# Fitting a minibinder to the strands and loops of a DUF3785 protein

How do you grip a surface that offers acids, small hydroxyl groups and aromatic rings side by side? Charged groups can pair across an interface, but they must give up water to do it, while nonpolar side chains need a close fit. This site on a DUF3785 domain-containing protein from Desulfuribacillus, built mostly of strands and loops, poses both problems.

Target sequence: MEQYTFSYDGKELVLHEGNCIEFYNDEEQPVEGLSLPQILQLLKEYPDVTFDLEYYNGACPSCLAGKEEKAKVFKFLAYNFSVYTLERQYVISSISKDKDATFSQMLKHGKVDNSYSVSVVVCPSCGDYSIEILECEV

Starting 63-residue minibinder: SRRPVMYRATLDGEPAIAMVRRREGGVRMFFEFDSGSVESELVPPDELPRYLSPEKVREFLAR

Here is the predicted structure of the unmutated complex.
């Protein structure tokens, strides 16, 4: 079972299939051939993954941290990267170990035709997380 | 949620392709440089002109 582990504020957080509470693959332009285990493997293999604090308007749906305190914004850890596709089929990510060309080069040579963002958003309180895949506009 | 947008951008004088999207704390920018290196930054909206042309800043913030 693929998993990804990192530390935040002295706490170990583990991302695995069991605590992904939402996996949103762009409903209008879904990416084919990209799965949650593949995303976890990309995070594991890329040496420079760094989650940053981001604040959102809604509490973690699992643990509701900050809701009882009547917080207006809620703290999450986020990492974003790109995936590149050809006719909506996943080809490679911006952080893939075996990437040997830039997006611009691959686009020029017809190897890819589109870019999607992948957002990984983790609740620092309970460790549950979501994945959002969205087609980029040009 | 609003879709990310791809722009030609510059970071510290180095040209890149950027994926840009709105966040509560600013604008998330993910850069892939012509060199092949990548970088992700959360950028305050008033700092966008450092990375994008005035036309693209105006277009993005109007979304």
């Amino acid at each position: 079972m693929e998993q990804y582990t990192f530390s935040y504020d002295g706490k170990e957080l583990v991302l695995h299939e069991g605590n992904c509470i939402e996996f949103y693959n762009d409903e209008e332009q879904p990416v084919e051939g990209l799965s949650l285990p593949q995303i976890l493997q990309l995070l594991k293999e890329y040496p420079d993954v760094t989650f940053d604090l981001e604040y959102y308007n809604g509490a973690c749906p699992s643990c509701l941290a900050g809701k009882e305190e009547k917080a207006k914004v809620f703290k999450f850890l986020a990492y974003n990267f790109s995936v590149y596709t050809l006719e909506r089929q996943y080809v490679i990510s911006s952080i893939s170990k075996d990437k040997d060309a830039t997006f611009s080069q691959m686009l020029k040579h017809g190897k890819v035709d589109n870019s999607y963002s992948v957002s990984v958003v983790v609740c620092p309180s309970c460790g549950d997380y979501s994945i959002e895949i969205l087609e980029c506009e040009v | 949620s609003r879709r990310p947008v791809m722009y030609r951008a510059t970071l510290d004088g180095e040209p890149a392709i950027a994926m840009v999207r709105r966040r509560e704390g600013g604008v998330r920018m993910f850069f892939e440089f012509d060199s092949g290196s990548v970088e992700s930054e959360l950028v305050p909206p008033d700092e966008l002109p450092r990375y994008l042309s005035p036309e693209k800043v105006r277009e993005f913030l109007a979304r």

The binder begins with its first three strands and nearby loops against the target. Each trial alters the baseline, meaning the best design so far. All structures and effects on binding described here come from computation, not from experiment.

## Trial 1: R3M

R3M is predicted to diminish binding. In the binder's N-terminal loop, Arg3 forms salt bridges with target Asp26 and Glu28 and rests against Glu137. Methionine keeps the length but drops the charge. The variant cannot be placed reliably on the target, so the cause is uncertain, and Arg3 stays.

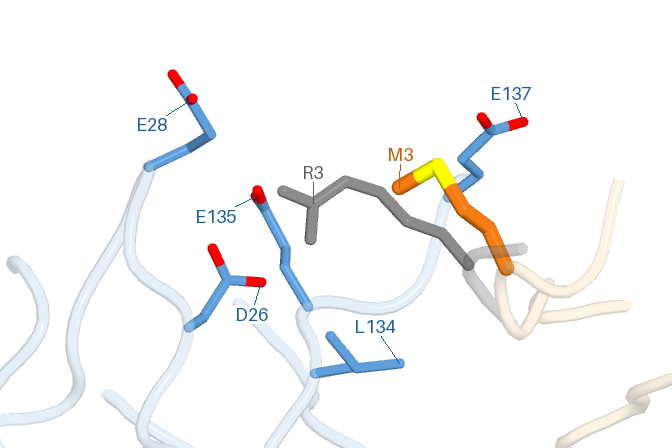
R3M near target Asp26, Glu28 and Glu137, with the old side chain gray, the new one orange and target residues blue. Throughout, dashed lines are the polar contacts of just the one model drawn; some don't hold up in repeat predictions, and the text doesn't count them.

## Trial 2: E32A and V38S

Together, E32A and V38S score below the baseline. Glu32, on the binder's third strand, pairs with target Lys99, hydrogen-bonds to Tyr84 and the Phe103 backbone, and lies against Thr102. Binder Val38, on the fourth strand, only grazes target Tyr46 and Ser94. Alanine's inability to make those polar bonds is the likelier problem, but the pose is uncertain and the two changes cannot be separated.

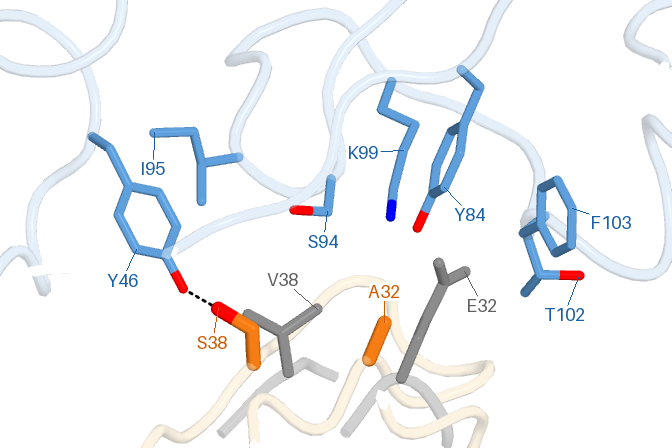
E32A and V38S with target Tyr46, Tyr84, Ser94, Lys99 and Phe103.

## Trial 3: E32P

With E32P, predicted affinity decreases sharply. Proline removes the carboxylate that serves target Tyr84, Lys99 and Phe103, and it also lacks the backbone NH a strand normally uses for pairing. Either could contribute, and no dependable model of the complex emerges. The starting design remains the baseline.

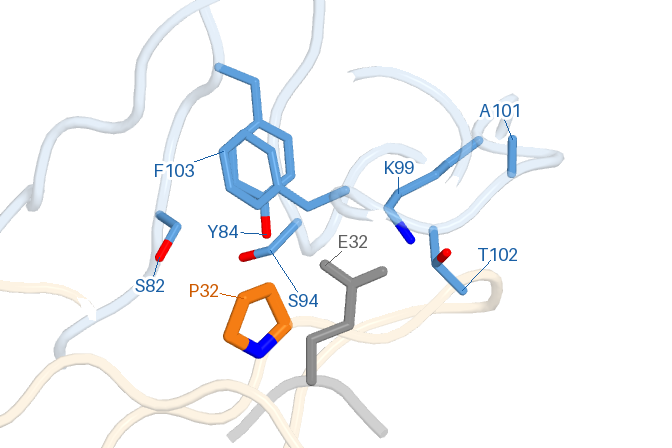
E32P laid onto the earlier design's pose, near target Tyr84, Lys99, Thr102 and Phe103.

## Trial 4: F33K

F33K is predicted to be neutral. Both phenylalanine and lysine at this third-strand position merely brush target Thr102, which may be why such different chemistry matters so little. Elsewhere, binder Glu24 gains a hydrogen bond to the target's Asn57 backbone and binder Arg21 loses one to Ser119. The change is not kept.

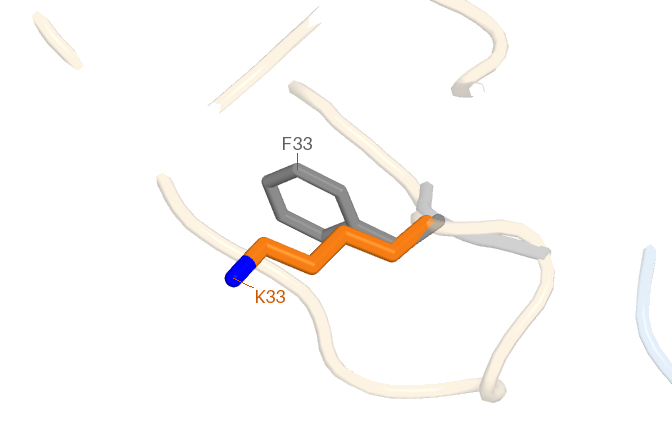
F33K, with no target residue close enough to draw.

## Trial 5: R2G and E59D

The calculation favors R2G with E59D, and the pair enters the baseline. Binder position 2 hardly reaches target Leu134 before or after, and position 59, in the second helix, has no lasting target contact. Binder Arg63 gains a hydrogen bond to the target's Val138 backbone, while binder Arg3 loses its bridge to Glu28 and binder Arg28 its packing on Asn80. These shifts do not clearly explain the gain or assign it to either change.

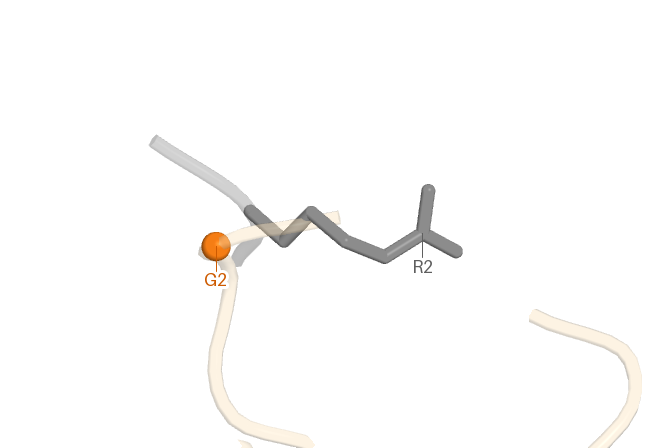
R2G, with no target residue near enough to be shown.

## Trial 6: R21M

R21M is predicted to boost binding greatly and is carried forward. Arg21, on the binder's second strand, hydrogen-bonds to target Ser119 and pairs with Glu132. Methionine instead lies against target Asn80 and Ser117. Binder Met19 and Pro4 add packing on target Ser82 and Glu135, respectively, although binder Val5 and Met6 lose contacts with Glu137.

Giving up a salt bridge can pay. One reading is that arginine's bonds here do not cover the cost of accommodating its bulky, well-hydrated tip.

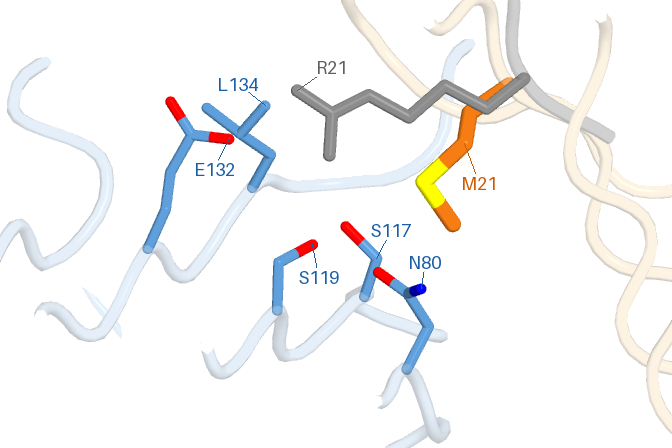
R21M among target Asn80, Ser117, Ser119 and Glu132.

## Trial 7: P54D

P54D scores far below the baseline. Neither residue at this position in the binder's second helix keeps contact with the target, yet binder Met6 and Met21 lose their packing on target Ser115 and Ser117, respectively. Proline may help set the shape of the helix, but direct contacts offer no explanation. Pro54 stays.

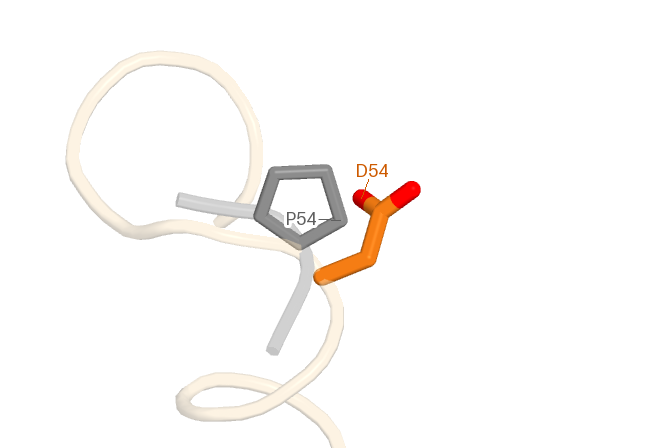
P54D, with no target residue within drawing range.

## Trial 8: P4W and M21T

The combination of P4W and M21T is strongly disfavored by the calculation. Binder Pro4 nestles against target Ser117 and Leu134 through Cys136, and its backbone hydrogen-bonds to that of Glu137. Tryptophan may be too large for that spot, while threonine puts a short, branched side chain where binder Met21 meets target Asn80 and Ser117. The resulting pose is unreliable, neither change can be blamed alone, and both are dropped.

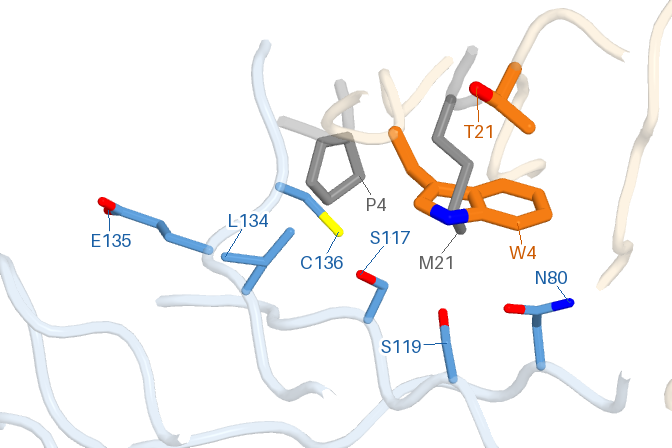
P4W and M21T beside target Asn80, Ser117, Leu134, Glu135 and Cys136.

## Trial 9: F30L

Predicted affinity increases with F30L, which joins the baseline. On the binder's third strand, Phe30 touches target Asn80, Phe81 and Ser94; leucine keeps only the first two. Meanwhile binder Met19 extends its packing to target Ser115 and Tyr116, binder Val5 returns to Glu137, and binder Met6 leaves Ser115. The smaller side chain may let the neighboring strands settle more comfortably.

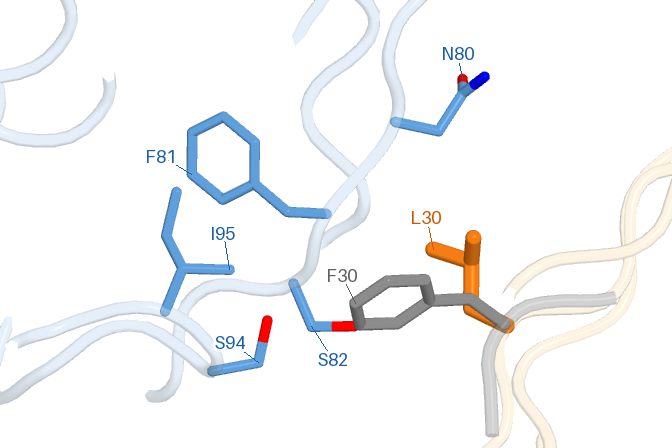
F30L facing target Asn80, Phe81 and Ser94.

## Trial 10: M19R

M19R scores about level with the baseline and is not adopted. Met19, on the binder's second strand, spreads across target Ser82, Ser115, Tyr116, Ser117 and Cys136. Arginine packs against only Ser82 and Ser115 but hydrogen-bonds to the latter. Serine hydroxyls offer polar partners, so the new bond may offset the lost packing.

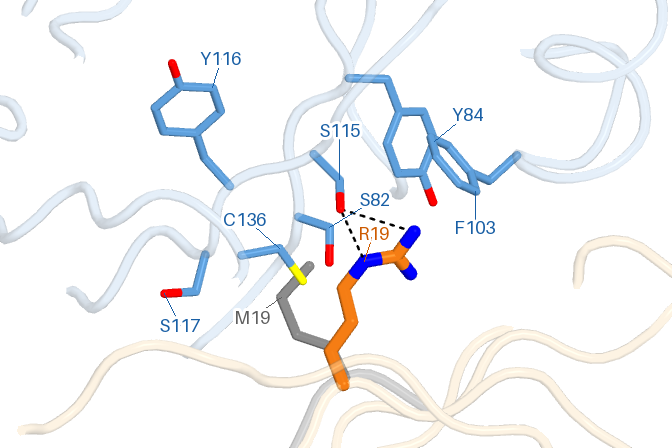
M19R with target Ser82, Ser115, Tyr116, Ser117 and Cys136.

## Trial 11: G36H

G36H is predicted to be highly deleterious. The backbone of Gly36, on the binder's fourth strand, hydrogen-bonds to target Lys99, whereas histidine holds no lasting contact. Binder Glu39 also ends up near the like-charged target Asp52, and some second-strand packing on target Ser115 and Ser117 is lost. Glycine probably allows a close approach or backbone shape that histidine cannot match, and it stays.

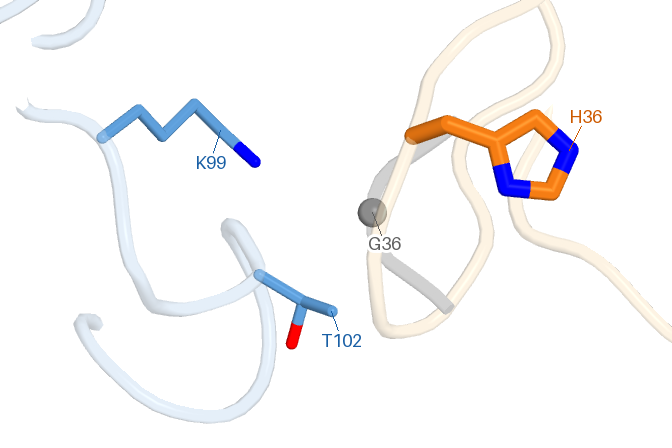
G36H near target Lys99 and Thr102.

## Trial 12: I17N and F33H

Predicted affinity holds steady with I17N and F33H. On the binder's second strand, Asn17 turns isoleucine's glancing contact with target Ser104 into a hydrogen bond, while binder His33 skims target Thr102 as phenylalanine does. However, binder Glu32 loses its bond to target Tyr84, and binder Met6 its packing on Cys136. Gains and losses may cancel, and neither change is kept.

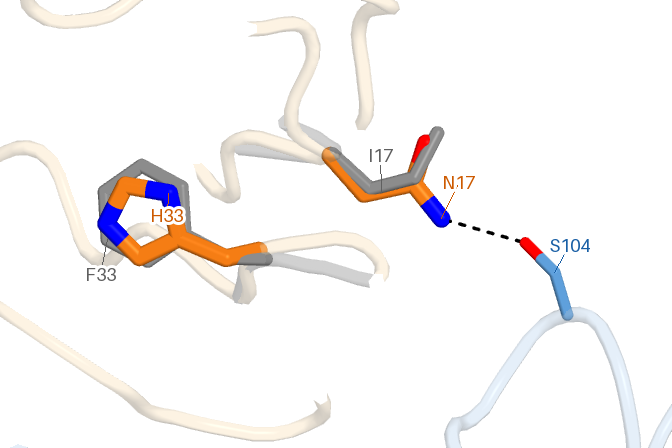
I17N and F33H, with target Ser104.

## Trial 13: E24D and G25S

E24D and G25S together score above the baseline, and both are retained. They sit in the loop between the binder's second and third strands. Asp24 preserves glutamate's packing on target Tyr56 and Asn57 and its bond to the Asn57 backbone. Ser25 rests on target Tyr55 and hydrogen-bonds to its backbone, where glycine scarcely made contact. Binder Leu42 also reaches target Glu54. A snugger loop is a plausible explanation, though neither change is tested alone.

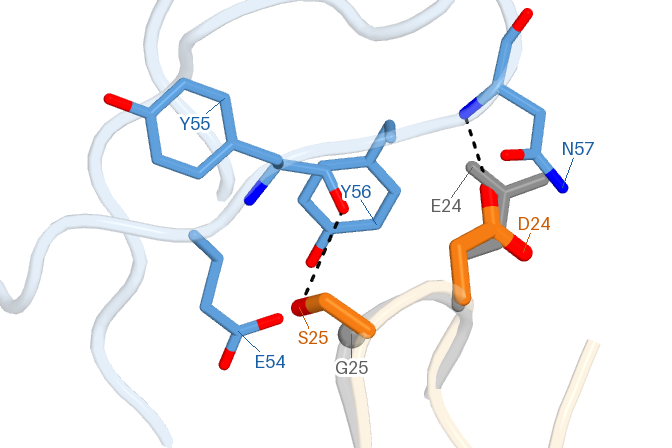
E24D and G25S alongside target Glu54, Tyr55, Tyr56 and Asn57.

## Trial 14: L30F

Restoring phenylalanine with L30F is predicted to diminish binding. The ring regains target Ser94, but binder Val5 loses Glu137, binder Met19 loses Ser115, and binder Ser25 loses its bond to the Tyr55 backbone. This mirrors trial 9 and suggests that extra bulk here disturbs the fit elsewhere. Leu30 remains.

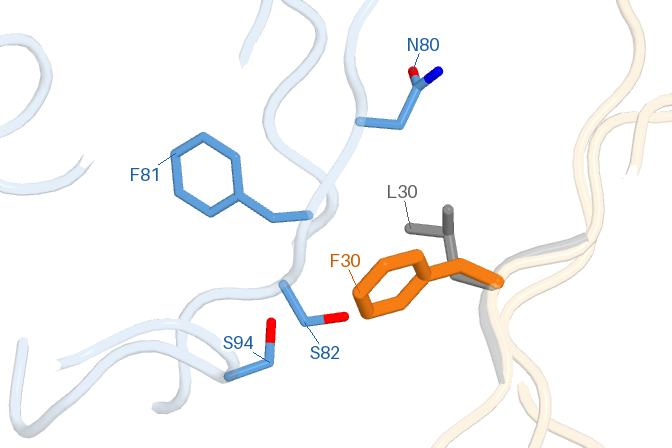
L30F against target Asn80, Phe81 and Ser94.

## Trial 15: E32R

The calculation heavily disfavors E32R. It puts a positive charge where binder Glu32 pairs with target Lys99 and accepts hydrogen bonds from Tyr84 and the Phe103 backbone. No trustworthy pose results. Taken with the alanine and proline variants, this suggests that the site needs the carboxylate, which the baseline keeps.

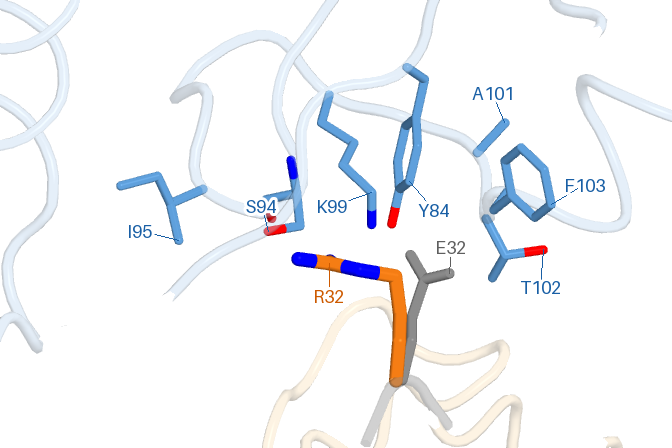
E32R superimposed on the earlier design's pose, near target Tyr84, Lys99 and Phe103.

## Trial 16: M19Q

M19Q is predicted to leave binding essentially unchanged. Where methionine only packs, glutamine hydrogen-bonds to target Ser82, Ser115 and the Tyr116 backbone, while touching Ser117 and Cys136. Binder Arg23 also gains a salt bridge with target Glu54. The new bonds may only repay the cost of taking an amide out of water, so Met19 stays.

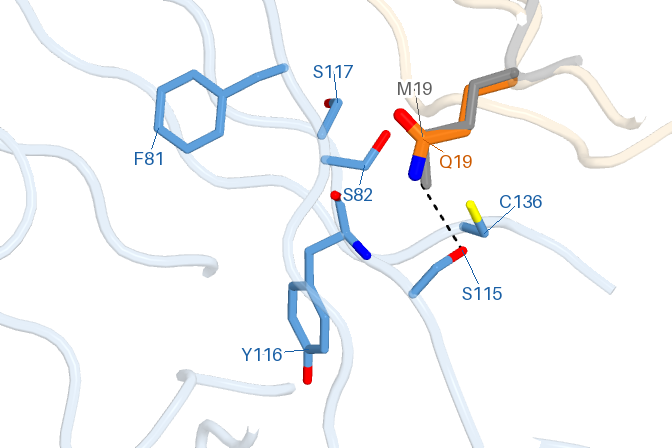
M19Q amid target Ser82, Ser115, Tyr116, Ser117 and Cys136.

## Trial 17: D24L

D24L scores on a par with the baseline and is set aside. Leucine gives up the bond to the target's Asn57 backbone but extends its packing from Tyr56 and Asn57 to Tyr55 and Val73. Binder Ser25 loses its Tyr55 hydrogen bond and binder Leu42 leaves target Glu54, which now pairs with binder Arg23. This aromatic patch appears to accept nonpolar contact in exchange for hydrogen bonds.

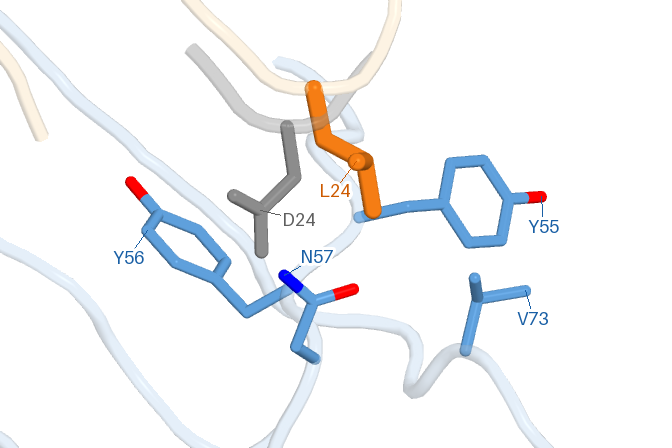
D24L with target Tyr55, Tyr56, Asn57 and Val73.

## Trial 18: R3V

R3V is predicted to be neutral and is not kept. Binder Arg3 now pairs with target Asp26, bonds to the Glu135 backbone and touches Leu134 and Glu137; valine retains only the Glu137 contact. Binder Arg23 again picks up target Glu54. The charge at position 3 thus seems dispensable in this baseline. Methionine's poorer showing in trial 1 could reflect its shape or the different starting point, and the contacts do not settle which.

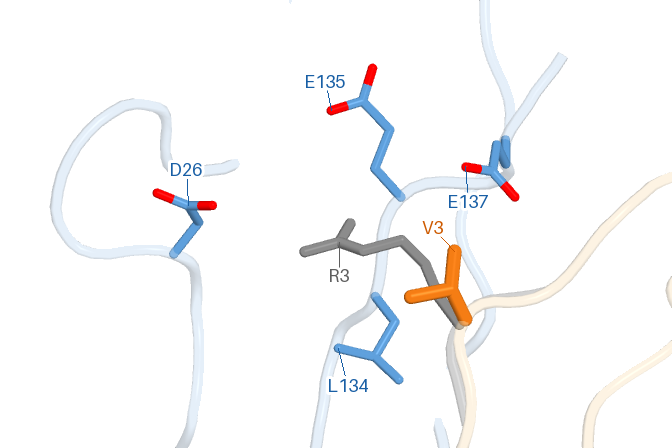
R3V near target Asp26, Leu134, Glu135 and Glu137.

## Trial 19: M21S

With M21S, predicted affinity is about the same, and Met21 is retained. Serine loses methionine's packing on target Ser117 and makes no lasting contact of its own, while binder Arg23 gains the bridge to target Glu54. This suggests that the large gain in trial 6 owes more to removing arginine than to anything methionine adds.

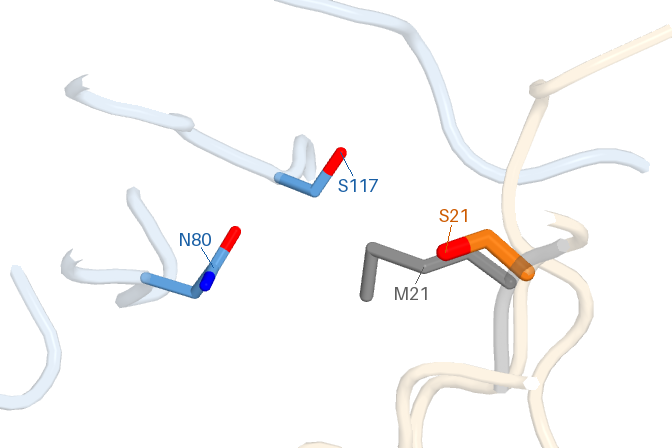
M21S opposite target Asn80 and Ser117.

## The resulting design

The best design overall is the baseline from trial 13, carrying R2G, R21M, E24D, G25S, F30L and E59D. It scores far above the starting design, and its interface is modelled with confidence.

Final sequence: SGRPVMYRATLDGEPAIAMVMRRDSGVRMLFEFDSGSVESELVPPDELPRYLSPEKVRDFLAR

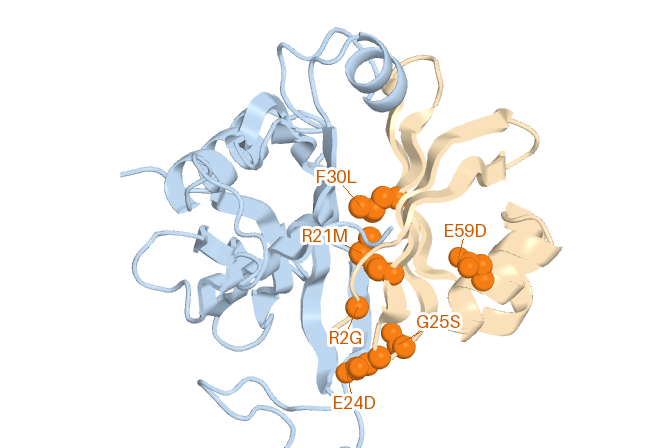
The final complex, with the target pale blue, the binder pale orange and side chains that differ from the start as orange spheres.

## What this target wants from a binder

The predictions favor a glutamate at binder position 32, facing target Tyr84, Lys99 and the Phe103 backbone, with glycine at binder position 36 also reaching Lys99. Toward the target's Asn80 and Ser117, they favor modest, uncharged side chains: leucine over phenylalanine at binder position 30, and methionine over arginine at 21, where serine also serves.

Binder Pro4 and Met6 lie along the target's C-terminal stretch, and binder Asp24 and Ser25 hold Tyr55 through Asn57. Binder Arg28 pairs with target Asp52 and Glu54, Arg23 bonds to Asn80 and Ser119, and Arg63 pairs with Glu137, although these three arginines are never varied. There is latitude at binder position 19 (methionine, glutamine or arginine), at 24 (aspartate or leucine), at the peripheral 33 and, in the later baseline, at 3 (arginine or valine).

The calculations argue against losing the acid at binder position 32, placing histidine at 36, combining tryptophan at 4 with threonine at 21, or swapping Pro54 for aspartate, even though it lies away from the interface. Added hydrogen bonds or salt bridges do not by themselves guarantee better predicted binding here; the side chain's fit with its neighbors appears to matter just as much.